Reshaping a nanobody against a bacterial HPt domain

The target is an HPt domain-containing protein from Acetobacteraceae, possibly a single domain of a larger chain. The site is a mostly helical surface where hydrophobic side chains lie among polar and charged ones.

Target sequence: MAPAAGTMPRSVTPGRRVIDLGWVIMRPLFTVSAIDPSIAGQLADDLPPEIFRRIIATFEADLARLTGELTQSAGEGDLDGYLRAAHSLAGAAAAVGARRLEVEARTAMDPAQPVSPSEVLPRLSAESRSALQELHQLAGN

Starting nanobody: QVQLQESGGGLVQPGGSLRLSCAASGSTFGSSIMGWYRQPPGKQREWVATIIGPISIFYADSVKGRFAISRDNAKNTVYLQMNDLKPEDTAVYYCNALLDGVWSWGQGTQVTVSS

The two are predicted to dock like this:
Amino acid sequence: MAPAAGTMPRSVTPGRRVIDLGWVIMRPLFTVSAIDPSIAGQLADDLPPEIFRRIIATFEADLARLTGELTQSAGEGDLDGYLRAAHSLAGAAAAVGARRLEVEARTAMDPAQPVSPSEVLPRLSAESRSALQELHQLAGN
Amino acid sequence: QVQLQESGGGLVQPGGSLRLSCAASGSTFGSSIMGWYRQPPGKQREWVATIIGPISIFYADSVKGRFAISRDNAKNTVYLQMNDLKPEDTAVYYCNALLDGVWSWGQGTQVTVSS
């Protein structure tokens, strides 16, 4: 077993302990952000800002349409429509590097391990909002 | 790893046409972003065109109406049809694509528009 925190060396410089604890060692970068910066950052860098903003606007319109289709299909018991909309949402998310949203959408479309719409739809909505916020930050909004 | 290879470049007179191809090897071509960029002699690389999925297409103002980007997922290929070519279109043309979450770039193909 790994030793408890009380086995840490005693240091006369308290500020160094705070820096070491908070940042560098504990978290893989990609599991924290909604948008993969290696994907969306290159788009933001390589495209005129106006074009990047139009891509974000297209993605936002797709999110609104697809989450509406998911909600409607769930309410009507239309499994095929629900799965098709989840698949489309996963593709749209992948195209802009919305990796957390993509994962949630693929969970929703997995018929081998079904998750109820009441559990997954709120998560899809929250991740959609997070992805848009981070994309807008990349665009300088 | 996915590799992209451009082809179709060459020497053409003003007003002529060329079609560039960019083929991916060992790849799933999916619903990715694909684009064309160019680097004129002595200048920085500049964006030309982007296609996202089947229908979202964007062009730089300097090529709008003359160039057309398209994709054929069955052949794992993206195309750039270049019409009404002008001397200022002279450049090395590069493709890129977002495939399986990773950006890939080709090595480039030379287009020269000269009398």
């Amino acid at each position: 077993m790994a030793p408890a925190a009380g086995t840490m060396p005693r240091s006369v410089t308290p500020g160094r302990r705070v820096i070491d604890l908070g940042w560098v060692i504990m978290r893989p970068l990609f599991t924290v952000s909604a948008i993969d910066p290696s994907i969306a950052g290159q788009l933001a860098d390589d495209l005129p800002p106006e074009i990047f903003r139009r891509i974000i606007a297209t993605f936002e319109a797709d999110l609104a349409r697809l989450t509406g289709e998911l909600t409607q299909s769930a309410g009507e018991g239309d499994l095929d429509g629900y799965l098709r909309a989840a698949h489309s949402l996963a593709g749209a998310a992948a195209a802009v590097g919305a990796r957390r949203l993509e994962v949630e959408a693929r969970t929703a479309m997995d018929p081998a391990q079904p998750v109820s719409p009441s559990e997954v739809l709120p998560r899809l909505s929250a991740e959609s909002r997070s992805a848009l916020q981070e994309l807008h930050q990349l665009a300088g909004n | 790893q996915v590799q992209l290879q451009e082809s179709g470049g060459g020497l053409v007179q003003p007003g002529g046409s060329l079609r560039l191809s960019c083929a991916a090897s060992g790849s799933t071509f999916g619903s990715s972003i694909m684009g064309w960029y160019r680097q004129p002699p002595g200048k920085q690389r500049e964006w030309v065109a982007t296609i996202i999925g089947p229908i979202s297409i964007f062009y730089a103002d300097s090529v709008k109406g003359r160039f057309a980007i398209s994709r054929d997922n069955a052949k794992n290929t993206v195309y750039l049809q270049m019409n009404d070519l002008k001397p200022e279109d002279t450049a090395v043309y590069y493709c890129n694509a977002l495939l399986d979450g990773v950006w890939s770039w080709g090595q480039g193909t030379q287009v020269t528009v000269s009398s």

Every structure and binding effect here is computed, not measured. Residues are numbered sequentially along each chain, not by an antibody scheme.

At the start, the binder's framework rests Tyr37 against target Asp46, and Trp47 against Leu47, Pro48 and Ile51. Among its binding loops, CDR1 sets Ile33 on target Leu43, while CDR2 places Ile52 on Ile55 and Phe58 across Ile51, Arg54 and Ile55. CDR3 brings Leu98 and Trp103 to the area around target Ile39. Each candidate adds substitutions to the baseline, the best binder so far.

1. The first candidate combines p.Ile52Phe and p.Pro54Asn in CDR2. Ile52 leans on target Ile55, while Pro54 has no lasting contact. Carrying both, the modelled complex appears more stable than the baseline, so both are kept. Phe52 retains Ile55 and reaches target Thr58, Ala95 and Val96, while Asn54 stays uninvolved. The larger ring plausibly covers more hydrophobic surface, though the pairing leaves the credit unsettled.

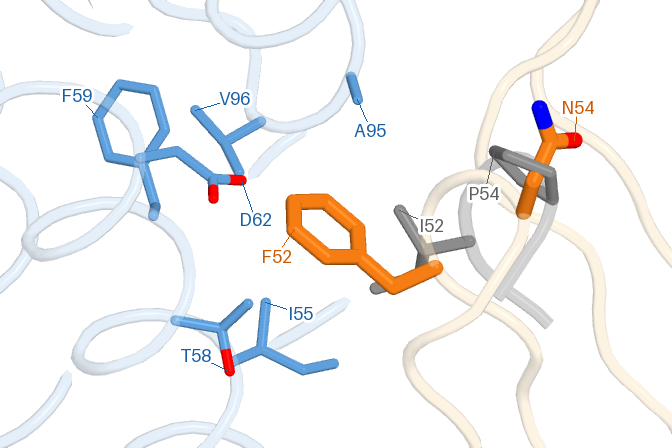
The p.Ile52Phe and p.Pro54Asn substitutions, with old side chains gray, new ones orange, and target residues including Ile55, Thr58 and Val96 blue. Only one of the repeated predictions is pictured each time, with dashes for its possible hydrogen bonds; the text follows the consensus of the predictions, so the two can differ.

2. Next come p.Ser32Thr in CDR1 and p.Leu98Ile in CDR3. Ser32 grazes target Gly91 and Ala95, and Leu98 rests on Ile39 and Ala95. Per the model, binding moves downward, and the baseline stands. Thr32 brushes only Ala95 and Ile98 holds only Ile39. The lost packing may outweigh a new hydrogen bond from the binder's Gly101 backbone to target Arg99.

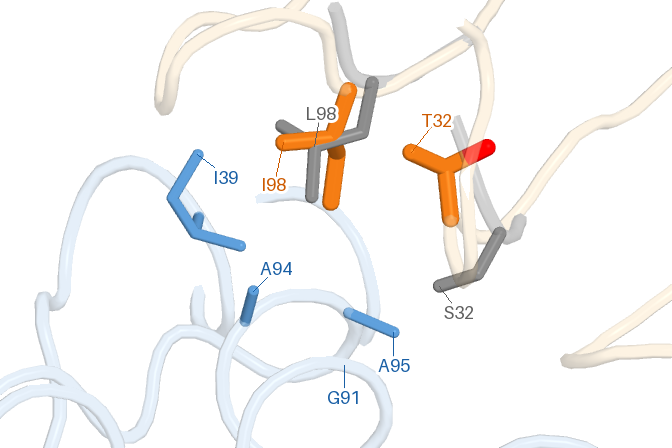
The p.Leu98Ile and p.Ser32Thr substitutions beside target Ile39, Gly91, Ala94 and Ala95.

3. This candidate pairs p.Ser56Asn in CDR2 with p.Asn96Gln in CDR3, replacing residues that skim target Thr58 and Gln42, respectively. With these, predicted affinity stays about where it was, and neither is kept. Asn56 settles against Thr58, and Gln96 hydrogen-bonds to target Asp46. Polar groups give up water to make such contacts, which may cancel the benefit.

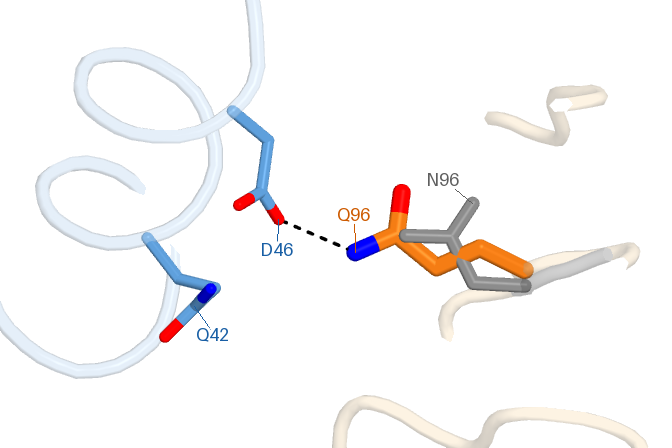
The p.Asn96Gln substitution with target Gln42 and Asp46.

4. In CDR2, p.Thr50Pro alters a residue lightly touching target Leu47 and Ile55, and p.Ser56Thr one skimming Thr58. Following these substitutions, the computed complex is far less stable, and both are dropped. The binder can no longer be placed reliably, so contacts offer no explanation. Proline lacks a backbone NH and might disrupt the strand at position 50.

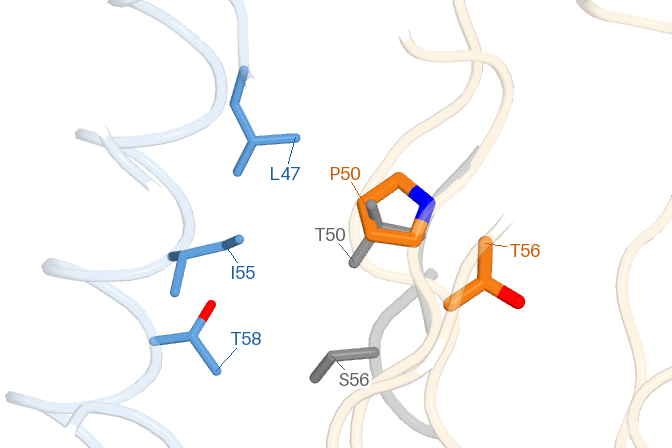
The p.Thr50Pro and p.Ser56Thr variant laid onto the baseline's pose, with target Leu47, Ile55 and Thr58.

5. Here p.Ser32Lys joins p.Thr50Leu. Ser32 has faint contact with target Gly91 and Ala95, as Thr50 does with Leu47 and Ile55. What the pair does, basically, is leave predicted binding as it was, so the baseline remains. Lys32 lies against Gly91, Leu50 meets Ile55, and binder Asn96 gains a hydrogen bond to target Gln42. The contacts do not explain why no gain follows.

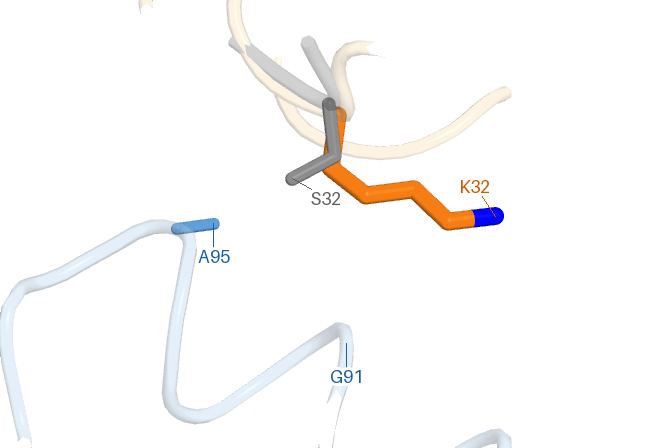
The p.Ser32Lys substitution near target Gly91 and Ala95.

6. Now p.Ser32Tyr arrives with p.Gly101Ser in CDR3. Ser32 grazes target Gly91 and Ala95, and Gly101 just reaches Ile39. Carrying both, the modelled complex appears more stable and becomes the baseline. Tyr32 lies across target Gly91, Ala92 and Ala95 and hydrogen-bonds to Asp62, although binder Phe52 loses Ala95. Ser101 only brushes target Ile39 and Arg99. The target's small glycine and alanines probably leave a shelf that suits a flat ring.

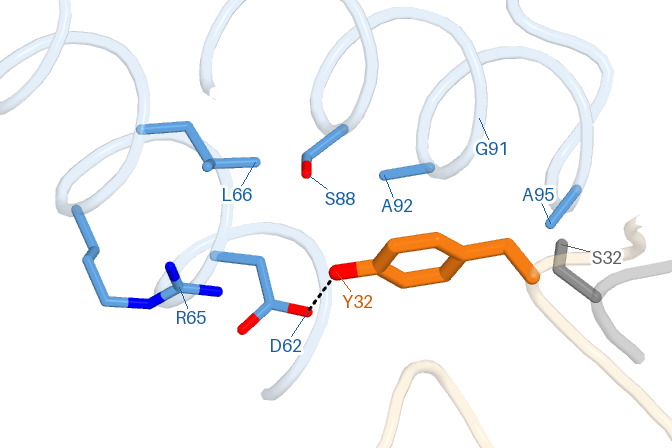
The p.Ser32Tyr substitution with target Asp62, Gly91, Ala92 and Ala95.

7. This candidate combines p.Ser56Asn and p.Leu98Ile. Ser56 skims target Thr58, while Leu98 rests on Ile39 and Ala95. Per the model, binding moves neither up nor down appreciably, and the baseline holds. Asn56 sits more snugly on Thr58, and Ile98 this time keeps both partners. Isoleucine seems an adequate substitute when that packing survives.

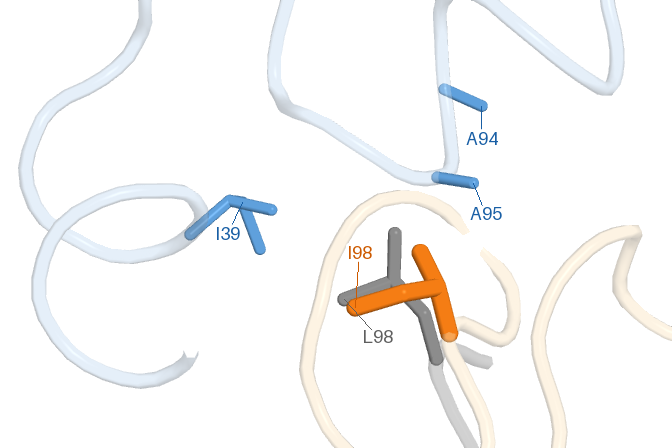
The p.Leu98Ile substitution beside target Ile39, Ala94 and Ala95.

8. CDR3 takes p.Ser101Asp and p.Trp103Ile. Ser101 brushes target Ile39 and Arg99, while Trp103 covers Ile39, Gln42 and Leu43 and hydrogen-bonds to the Ile39 backbone. With this pair, predicted affinity stays roughly level, and neither is adopted. Ile103 keeps the packing without the bond, and Asp101 sits near the like charge of target Glu102. Binder Leu98 gains target Ala94, but it and Tyr32 lose Ala95. These changes do not readily explain a tie, though hydrophobic coverage may be what position 103 mainly supplies.

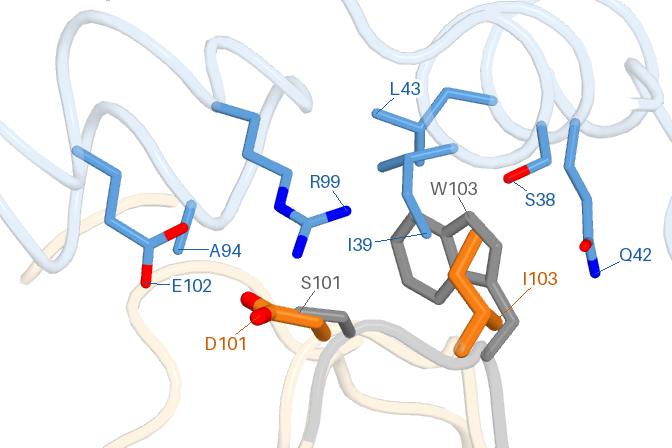
The p.Trp103Ile and p.Ser101Asp substitutions among target Ile39, Gln42, Leu43, Arg99 and Glu102.

9. On its own, p.Phe52Leu replaces the ring that sits against target Ile55, Thr58, Phe59 and Val96. What it does, basically, is sharply reduce predicted binding, so Phe52 stays. Leu52 only grazes Ile55 and Ala95. Binder Tyr32 also loses its Asp62 bond and Ala92 contact, and binder Phe58 loses target Ile51. The ring likely both fills this patch and steadies the wider interface.

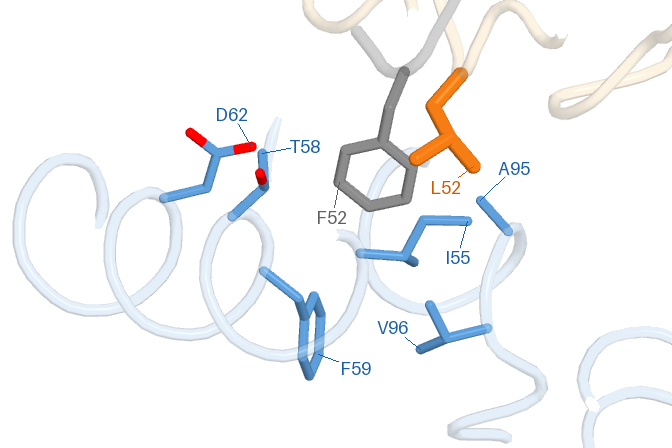
The p.Phe52Leu substitution with target Ile55, Thr58, Phe59, Ala95 and Val96.

10. The substitution p.Leu98Pro changes the residue spanning target Ile39 and Ala95. Following it, the computed complex is more stable, and Pro98 enters the baseline. Proline keeps both partners, and binder Tyr32 now also presses against target Asp62. Because its ring restricts the backbone, proline may hold CDR3 in a shape that suits the site.

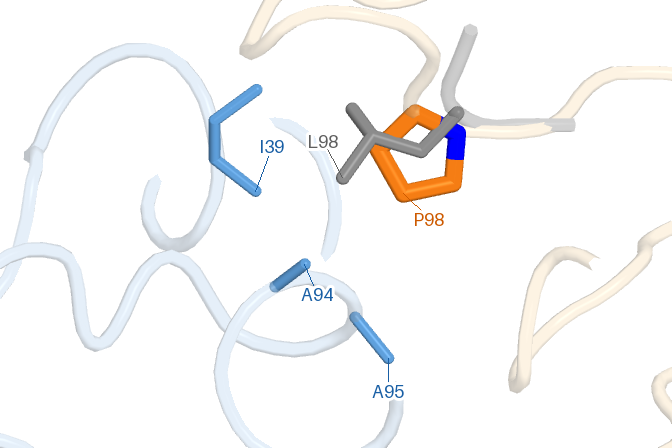
The p.Leu98Pro substitution beside target Ile39, Ala94 and Ala95.

11. Next, p.Tyr32Asn replaces the ring that bonds to target Asp62 and covers Gly91, Ala92 and Ala95. Carrying it, the modelled complex appears less stable, so Tyr32 remains. Asn32 keeps only Gly91 and Ala92, while binder Phe52 loses target Ile55 and Pro98 loses Ala95. Asparagine is probably too short to span the shelf and reach Asp62.

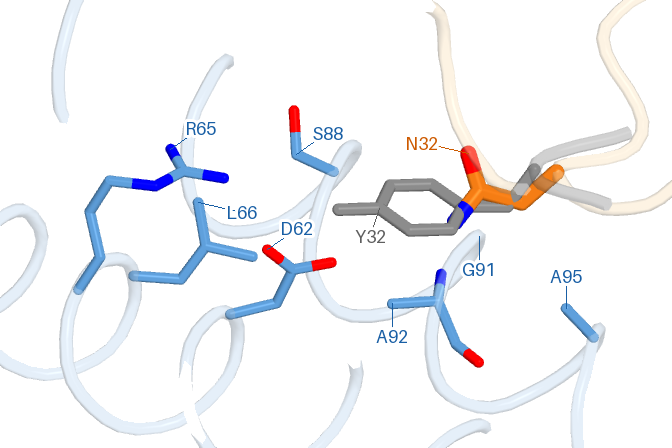
The p.Tyr32Asn substitution with target Asp62, Gly91, Ala92 and Ala95.

12. With p.Pro98Gly, the residue nestled against target Ile39 and Ala95 becomes glycine. Per the model, binding moves steeply downward, and Pro98 is retained. Gly98 makes no persistent contact. Having no side chain, it probably both leaves a gap and loosens the loop.

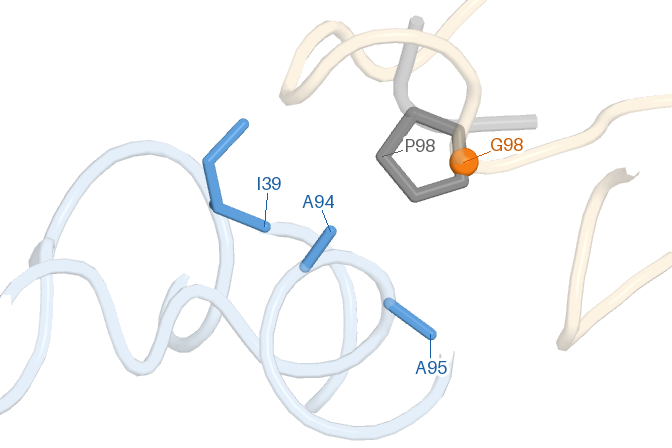
The p.Pro98Gly substitution near target Ile39, Ala94 and Ala95.

13. This candidate couples p.Tyr32His with p.Val102Trp in CDR3. Tyr32 links the target's shelf to Asp62, while Val102 scarcely meets Ile39. With both, predicted affinity falls a long way, and the baseline stands. No dependable bound arrangement emerges, so the cause is unclear. Histidine's shorter reach, tryptophan's bulk or both could be responsible.

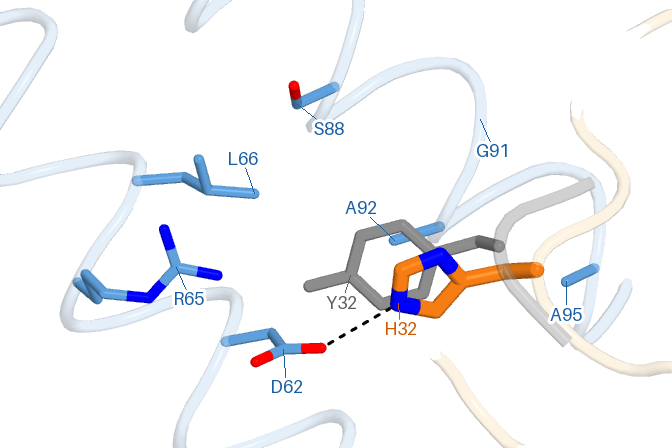
The p.Tyr32His substitution with target Asp62, Gly91, Ala92 and Ala95.

14. The reversion p.Ser101Gly removes a side chain that brushes target Asp36, Ile39 and Arg99. Following it, the computed complex is about equally stable, and the baseline keeps Ser101. Gly101 still grazes Asp36 and Ile39. Serine seems to add little, which points to Tyr32 as the source of the gain in candidate 6.

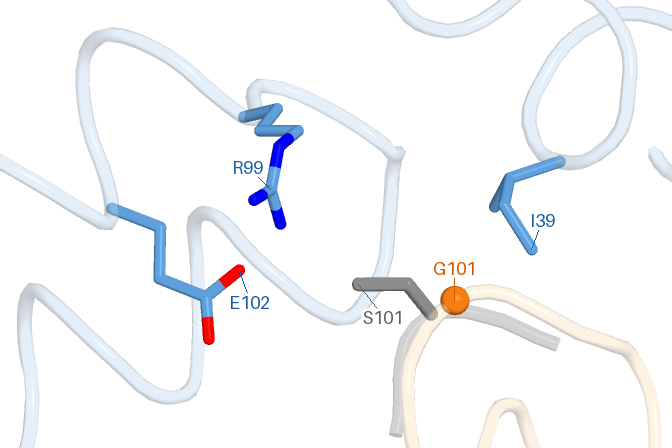
The p.Ser101Gly substitution near target Ile39, Arg99 and Glu102.

15. Here p.Tyr32Ile accompanies p.Ser101Arg. Tyr32 engages target Asp62 and the shelf, and Ser101 skims Asp36, Ile39 and Arg99. What the pair does, basically, is reduce predicted binding, so it is set aside. Ile32 covers the shelf but misses Asp62. Arg101 forms a salt bridge with target Glu102, yet sits near the positive Arg99. The lost hydrogen bond, the repulsion or both may explain the decline.

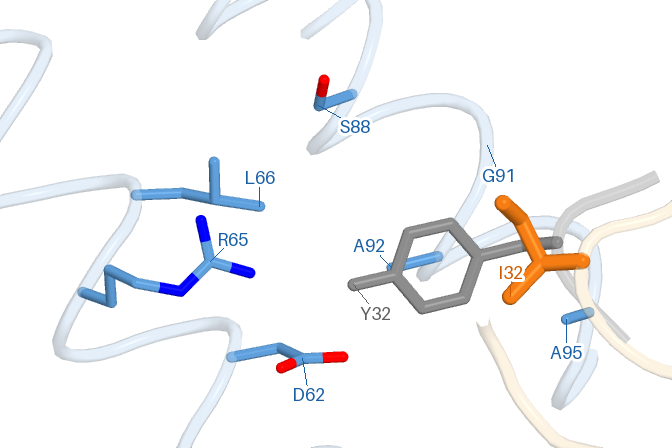
The p.Tyr32Ile substitution with target Asp62, Gly91, Ala92 and Ala95.

16. This candidate carries p.Tyr32Met and p.Pro98Val. Tyr32 stretches from the shelf to target Asp62, and Pro98 touches Ile39 and Ala95. Carrying both substitutions, the modelled complex appears less stable, and neither is kept. Met32 holds only Gly91 and Ala92, Val98 holds only Ile39, and binder Phe52 loses target Ile55. Hydrophobicity alone seems insufficient, though the two effects cannot be separated.

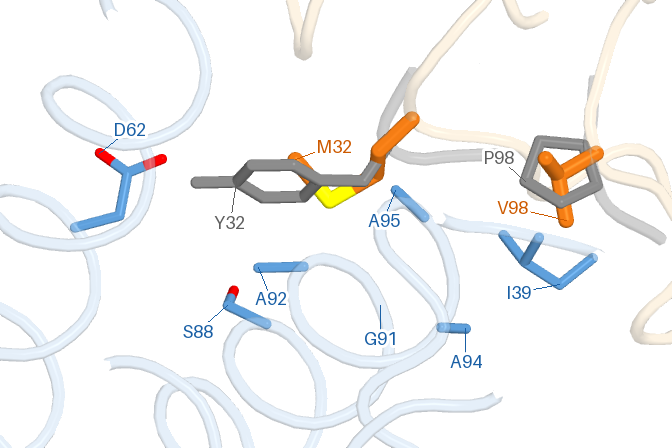
The p.Tyr32Met and p.Pro98Val substitutions among target Ile39, Asp62, Gly91, Ala92 and Ala95.

The best design overall is candidate 10, carrying p.Ser32Tyr, p.Ile52Phe, p.Pro54Asn, p.Leu98Pro and p.Gly101Ser. It is predicted to bind far better than the starting nanobody, and its interface is modelled with confidence.

Final sequence: QVQLQESGGGLVQPGGSLRLSCAASGSTFGSYIMGWYRQPPGKQREWVATIFGNISIFYADSVKGRFAISRDNAKNTVYLQMNDLKPEDTAVYYCNAPLDSVWSWGQGTQVTVSS

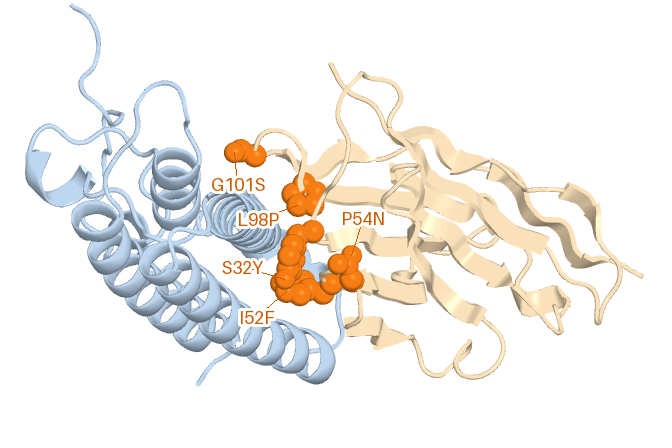
The whole final complex, with the target pale blue, the binder pale orange and side chains that differ from the start as orange spheres.

Against this target, the predictions favor aromatic rings at binder positions 32 and 52. Tyrosine at 32 covers target Gly91, Ala92 and Ala95 while hydrogen-bonding to Asp62, and phenylalanine at 52 fills the patch formed by Ile55, Thr58, Phe59 and Val96. At 98, they favor a nonpolar side chain touching both target Ile39 and Ala95, with proline the best of those tried. Binder Ile33, Tyr37, Trp47 and Phe58, never varied, complete the interface alongside Trp103, where isoleucine appears tolerated in the one pairing tried.

The predictions argue against shrinking Phe52 to leucine, replacing Tyr32 or putting glycine at 98. Proline at 50 and tryptophan at 102 are suspect too, although each appears only with another substitution. Candidates that add polar contacts at 56 or 96, or a charge at 101, show no predicted gain.